The target is a META domain-containing protein from an unclassified Algoriphagus, possibly a single domain of it: MAKNPDPKLRLTNIWKVLKVGNIENPKDYKSGEALAFEFDASAKTYFGNAGCNTIRGAIKENDGERLLLGPGMSTMMACPNMEAENEIKQALEAARSYQIQSNTLSLQDSVGNTLMTFQAID

The starting binder is a nanobody, numbered sequentially along its chain: QVQLVESGGGLVQVGGSLRLSCVVSGSISFLLPMGWYRQAPGKRREMVADILFSGSTYYAGSVKGRFTISRDNAKKTSYLQMNNVKPEDTGVYYCRLRGSSRYWGQGTQVTVSS

A model of the two together, with the target as the first chain:
Amino acid sequence: MAKNPDPKLRLTNIWKVLKVGNIENPKDYKSGEALAFEFDASAKTYFGNAGCNTIRGAIKENDGERLLLGPGMSTMMACPNMEAENEIKQALEAARSYQIQSNTLSLQDSVGNTLMTFQAID
Amino acid sequence: QVQLVESGGGLVQVGGSLRLSCVVSGSISFLLPMGWYRQAPGKRREMVADILFSGSTYYAGSVKGRFTISRDNAKKTSYLQMNNVKPEDTGVYYCRLRGSSRYWGQGTQVTVSS
Repeated sequence: MAKNPDPKLRLTNIWKVLKVGNIENPKDYKSGEALAFEFDASAKTYFGNAGCNTIRGAIKENDGERLLLGPGMSTMMACPNMEAENEIKQALEAARSYQIQSNTLSLQDSVGNTLMTFQAID
Repeated sequence: QVQLVESGGGLVQVGGSLRLSCVVSGSISFLLPMGWYRQAPGKRREMVADILFSGSTYYAGSVKGRFTISRDNAKKTSYLQMNNVKPEDTGVYYCRLRGSSRYWGQGTQVTVSS
């Protein structure tokens, strides 16, 4: 994988959700697969699987450190357990910065607390 | 269960055109990047083109300007338009859906003849 010299373009990838809030390795309700999010810094979009529904939205701000995501539009399925989806929606709304170290992406709130972590999917 | 089925391969003259299709079936989310890879005999499988859910595209240098990848998310389908084909484009073309599991099609043969 070639390194991208523009720091804000490092966000462009598909990312497996490792943790959100207190939930580790959340899974898609139907398939049991790991959850993934695509961030595209050039298109300024995000799209992903929140466990029951998919969520999509805009990347409003990204300078390689600062991050602001627009409100998510989701599909409207109901599942018996919506806990991971609710945590993911809250984390995406609260995100104000991010950090990428090696293949790990972390989203942080306005005071620096980690909201979500991801691993790059090869 | 997820299945990827390629179609559209066959014999094509040098300088001609061919369009490959890949249909994804099953219950998996179709949010993931789709790609096309190819393998000539005795060589390892190489990336040809990749398309993100957003529509952003990436190409191998050897096909840039000649091949175009696209997707129709409603039909769960990826397309590879191959123009101005060359003998080195001969090989088995595989569709891929990127995710935590590796999803590959069975491959479709493309043979470029003079």

The site spans target strands carrying hydrophobic I14, A36 and F47 and charged E38, D40 and R56, along with loop residues such as E33, I121 and D122. Every structure and outcome here comes from a predictive model, and no binding was measured. All mutations are in the binder, and each mutant is built on and compared with the best design so far.

## Mutant 1: S100A

CDR3's S100 hydrogen-bonds to target E33 and rests against A34. What does removing its hydroxyl do?

Prediction: A gain, so S100A is carried forward. Alanine contacts target K16 instead, suggesting that the hydrogen bond was dispensable.

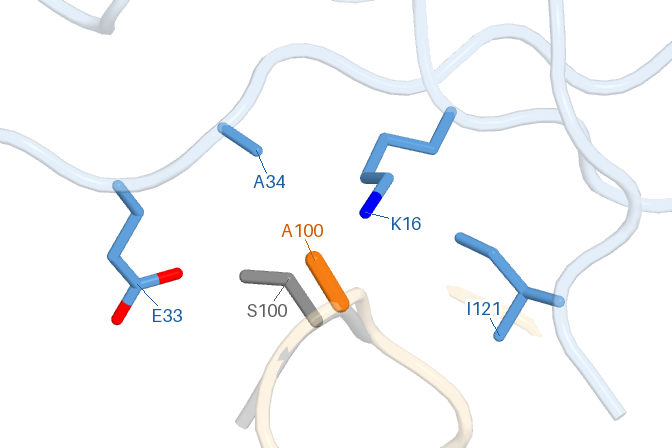
S100A near target K16, E33 and A34, with the old side chain gray, the new one orange and target residues blue. Here and below, any dashes link polar atoms that lie close in one sampled model; the description keeps to bonds found in a majority of the models.

## Mutant 2: R96E

R96, in CDR3, hydrogen-bonds to the backbone of target D122. What happens when its charge is reversed?

Prediction: A large loss, with no reliable binding pose. Glutamate cannot donate that bond and may be repelled by the acidic D122.

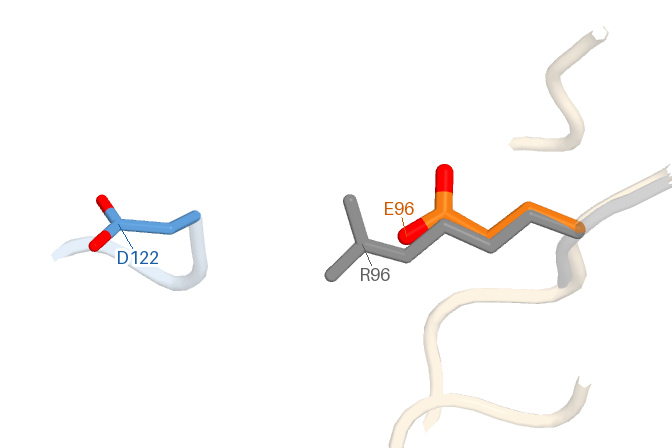
R96E, overlaid on the earlier pose, near target D122.

## Mutant 3: P33A and F53Y

CDR1's P33 touches target I14. CDR2's F53 lies against target F47 and bonds to E38 through its backbone. How do alanine and tyrosine compare?

Prediction: This mutant is expected to be a much stronger binder, and both mutations stay. The old contacts persist, and Y53 adds a hydrogen bond to target R56. CDR1 also shifts: binder S29 bonds to target E33, and binder F30 replaces L31 against target F47. Either mutation, or both, could be responsible.

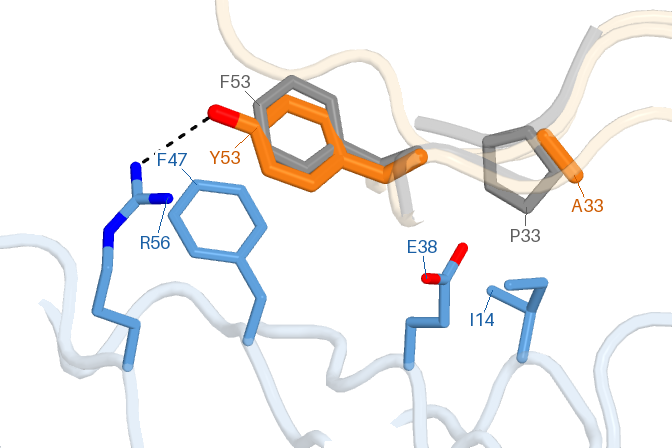
P33A and F53Y with target I14, E38, F47 and R56.

## Mutant 4: S56A and G99V

CDR2's S56 hydrogen-bonds to target D40, while CDR3's G99 only grazes target I14, A36 and I121. What comes of making both more hydrophobic?

Prediction: A loss, and neither is kept. A56 cannot bond to D40, and V99 remains peripheral. The missing bond is a plausible cause, though the two effects cannot be separated.

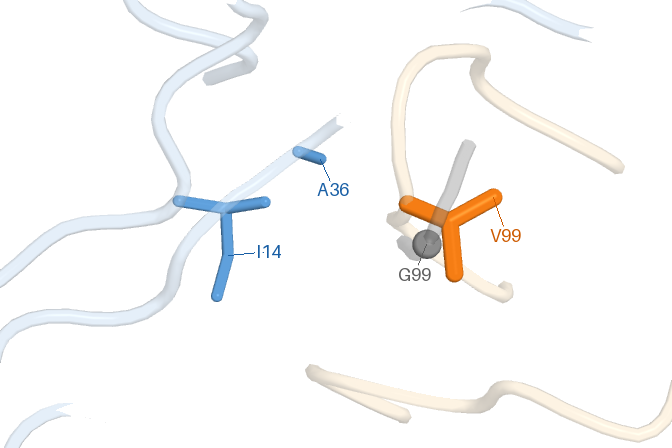
G99V beside target I14 and A36.

## Mutant 5: F30W and L32S

In CDR1, F30 covers target A36, F47, G48, N49 and T54, and L32 nestles among target I14, A36, F37, E38 and F47. What if the first grows and the second turns small and polar?

Prediction: A much weaker binder is expected. S32 makes only a hydrogen bond to target E38, while W30 spreads onto the surface leucine occupied. Lost leucine packing may be the cost, but tryptophan could contribute.

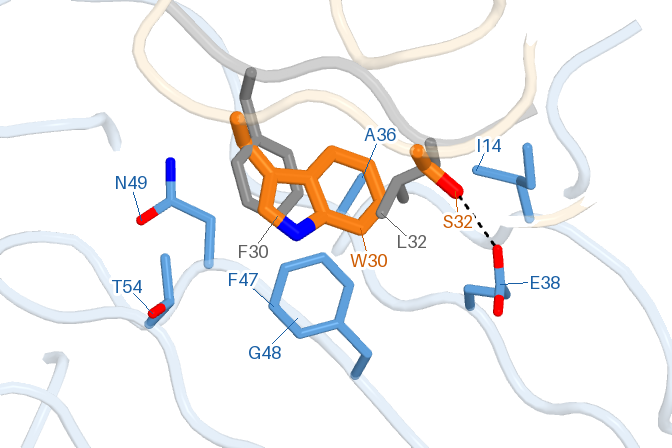
F30W and L32S among target I14, A36, E38 and F47.

## Mutant 6: L32Q

Binder L32 sits in the patch around target I14 and F47. How does glutamine, similar in size but polar, fare there?

Prediction: The loss is large. Q32 makes only glancing contact, probably because its amide is poorly suited to this largely hydrophobic surface.

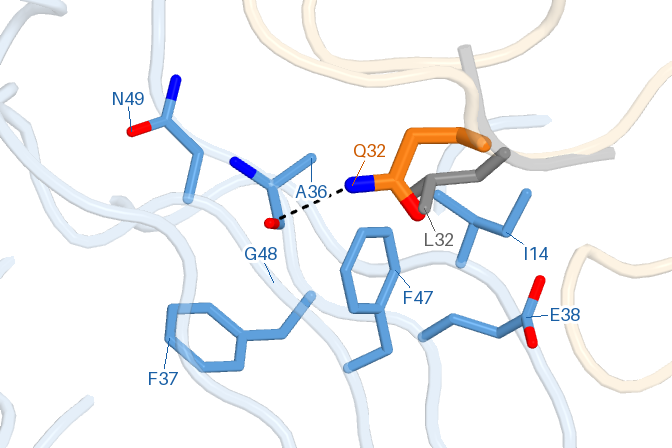
L32Q facing target I14, A36, F37, E38 and F47.

## Mutant 7: A33F and R98W

Binder A33 touches target I14. CDR3's R98 lies against target I14 and I121, hydrogen-bonding to N13 and the I121 backbone. What do two aromatic rings do here?

Prediction: A large loss, and the model cannot place the binder with confidence. Crowding near I14, the removal of arginine's bonds, or both might explain it.

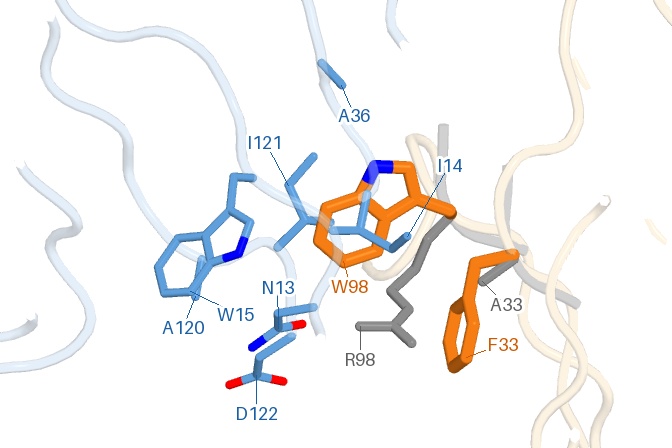
A33F and R98W, overlaid on the earlier pose, near target N13, I14 and I121.

## Mutant 8: Y53W

Binder Y53 meets target F47, bonds to R56 and holds E38 through its backbone. What difference does a larger ring make?

Prediction: Essentially none, so tyrosine stays. W53 keeps the E38 and F47 contacts and leans on target R56 without bonding to it. Packing apparently can stand in for that hydrogen bond.

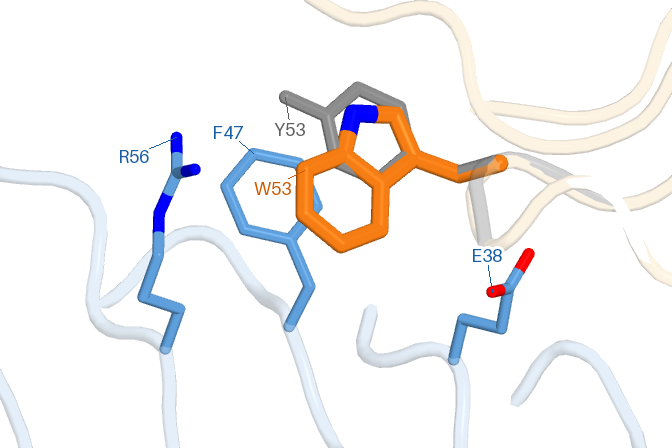
Y53W with target E38, F47 and R56.

## Mutant 9: F30I

Binder F30 stretches across target A36, F47 to N49, and T54. How does a smaller, branched side chain compare?

Prediction: The mutant is expected to be a stronger binder and becomes the best design so far. I30 touches just target F47, G48 and N49. Binder S29 gains contact with target D28 and a backbone bond to E33, which binder Y103 also bonds to. The compact residue may let the loops settle closer.

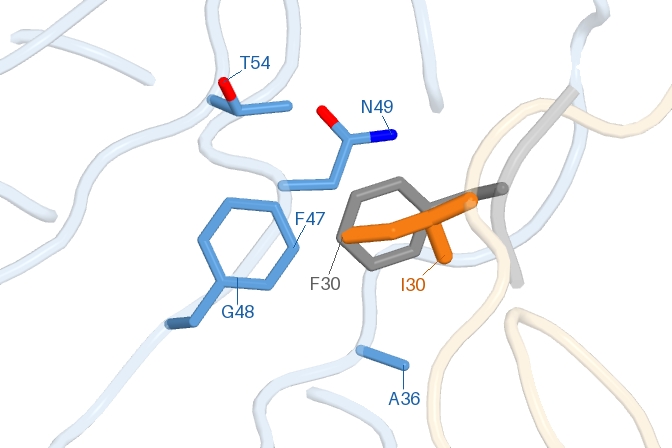
F30I over target F47, G48 and N49.

## Mutant 10: S56T and G99S

Binder S56 bonds to target D40, and binder G99 skims target I14, A36 and I121. What follows when threonine and serine replace them?

Prediction: No appreciable change, and neither is adopted. T56 preserves the D40 bond and S99 stays at the margin, consistent with the hydroxyl being what matters at position 56.

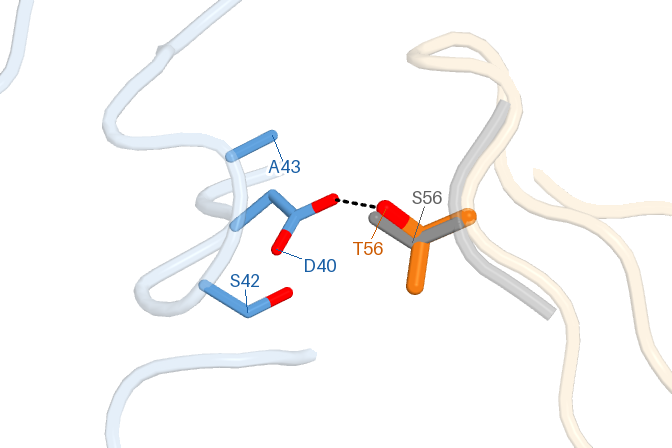
S56T near target D40, S42 and A43.

## Mutant 11: L32I

Binder L32 contacts target I14, A36, F37, E38 and F47. What does its isomer do in the same place?

Prediction: A large loss. I32 keeps most of these neighbors but misses target F37, and binder S29, L52 and R98 each give up a contact. Branching nearer the backbone probably disturbs the fit, so hydrophobicity alone seems insufficient.

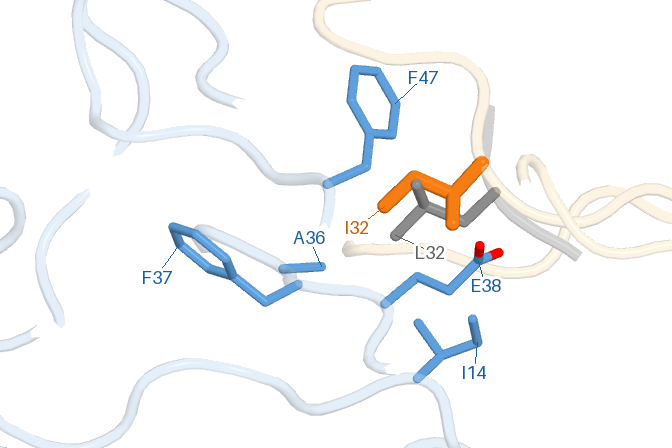
L32I among target I14, A36, F37, E38 and F47.

## Mutant 12: I28W

CDR1's I28 brushes target E33. What does the bulk of tryptophan bring?

Prediction: Binding is about the same, and isoleucine remains. W28 is just as distant from E33, suggesting that this position lies largely outside the interface.

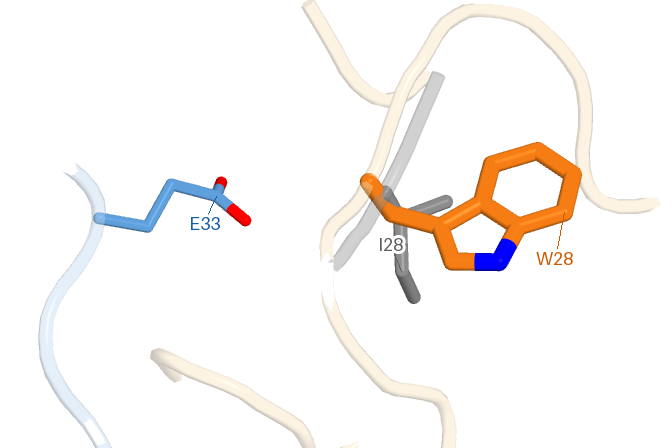
I28W near target E33.

## Mutant 13: L32A

Binder L32 reaches from target I14 across to F47. What happens when it is trimmed to a methyl group?

Prediction: The mutant is expected to be a far weaker binder. A32 scarcely reaches target I14, and binder S29 loses its hold on target D28 and E33. Binder L31 moves onto target F47 but apparently cannot compensate.

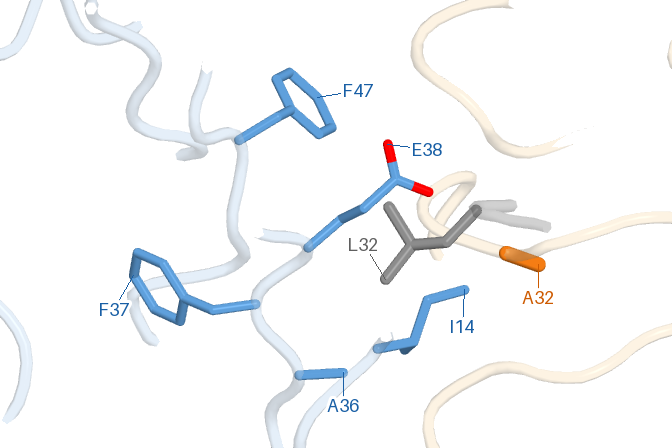
L32A opposite target I14, A36 and F47.

## Mutant 14: R98F

Binder R98 combines packing on target I14 and I121 with bonds to N13 and the I121 backbone. How does phenylalanine alone perform?

Prediction: Binding suffers a large loss, and no dependable pose emerges. A ring offers hydrophobic surface but neither charge nor hydrogen bonds, a likely shortfall beside this polar edge of the site.

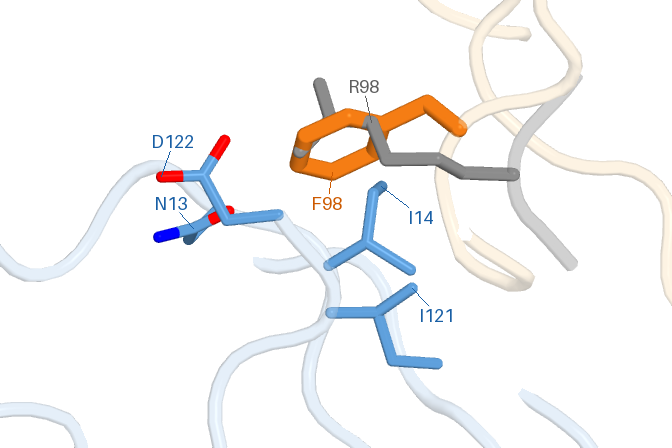
R98F, overlaid on the earlier pose, near target N13, I14, I121 and D122.

## Mutant 15: S29N and A33V

In CDR1, S29 touches target D28 and bonds to E33 through both side chain and backbone, while A33 meets target I14. What if each grows a little?

Prediction: A loss, so both are dropped. N29 trades the E33 bonds for one to target N49. V33 still touches target I14, but binder R98 loses that contact and its hydrogen bonds. Either mutation could have displaced it.

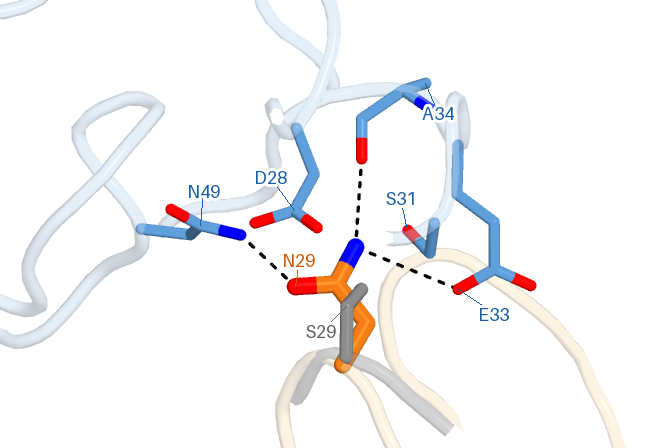
S29N with target D28, E33 and N49.

## Mutant 16: S56L

Binder S56 offers its hydroxyl to target D40. What does leucine do there?

Prediction: The result is a large loss. L56 hardly reaches target T12 or D40, and binder L52 also slips off D40. With threonine tolerated and the alanine-containing mutant predicted weaker, the acid appears to favor a small hydrogen-bond donor.

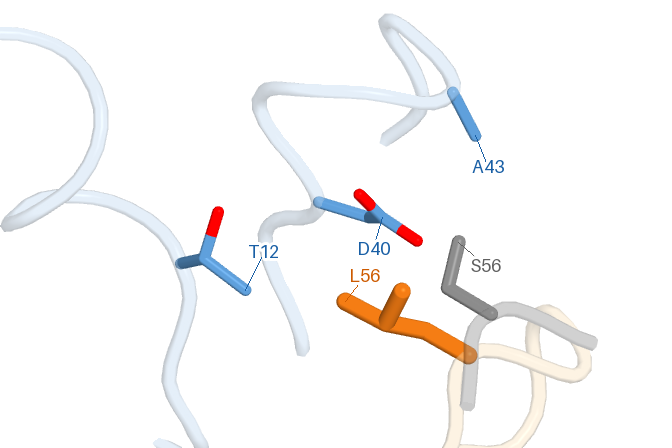
S56L near target T12, D40 and A43.

## What this target wants

The best design overall is mutant 9, carrying F30I, P33A, F53Y and S100A. Its interface is modelled with confidence, and it is expected to be a much stronger binder than the starting nanobody.

Final sequence: QVQLVESGGGLVQVGGSLRLSCVVSGSISILLAMGWYRQAPGKRREMVADILYSGSTYYAGSVKGRFTISRDNAKKTSYLQMNNVKPEDTGVYYCRLRGASRYWGQGTQVTVSS

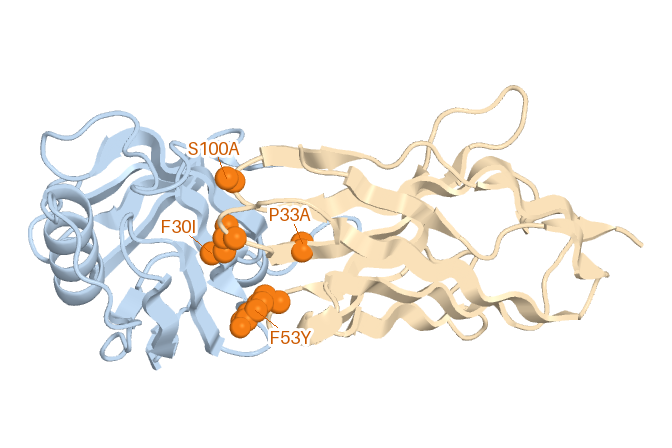
The final complex, with the target pale blue, the binder pale orange and side chains that differ from the start as orange spheres.

The predictions favor leucine at binder position 32, against target I14, A36 and F47, flanked by compact I30 and A33. Position 53 suits tyrosine or tryptophan beside target F47 and R56, while alanine outperforms serine at 100 and position 28 tolerates bulk.

Around this core, they favor hydrogen-bond donors: binder S29 for target E33, serine or threonine at 56 alongside S54 for target D40, and R98 for target N13 and the I121 backbone. Binder R102 meets target D122 in the final model but is never varied.

The changes to avoid, by these predictions, are smaller, polar or differently branched residues at 32, an aromatic at 98, a hydrophobic residue at 56 and an acid at 96. Enlarging position 33 also looks risky, though it is only tried alongside other mutations.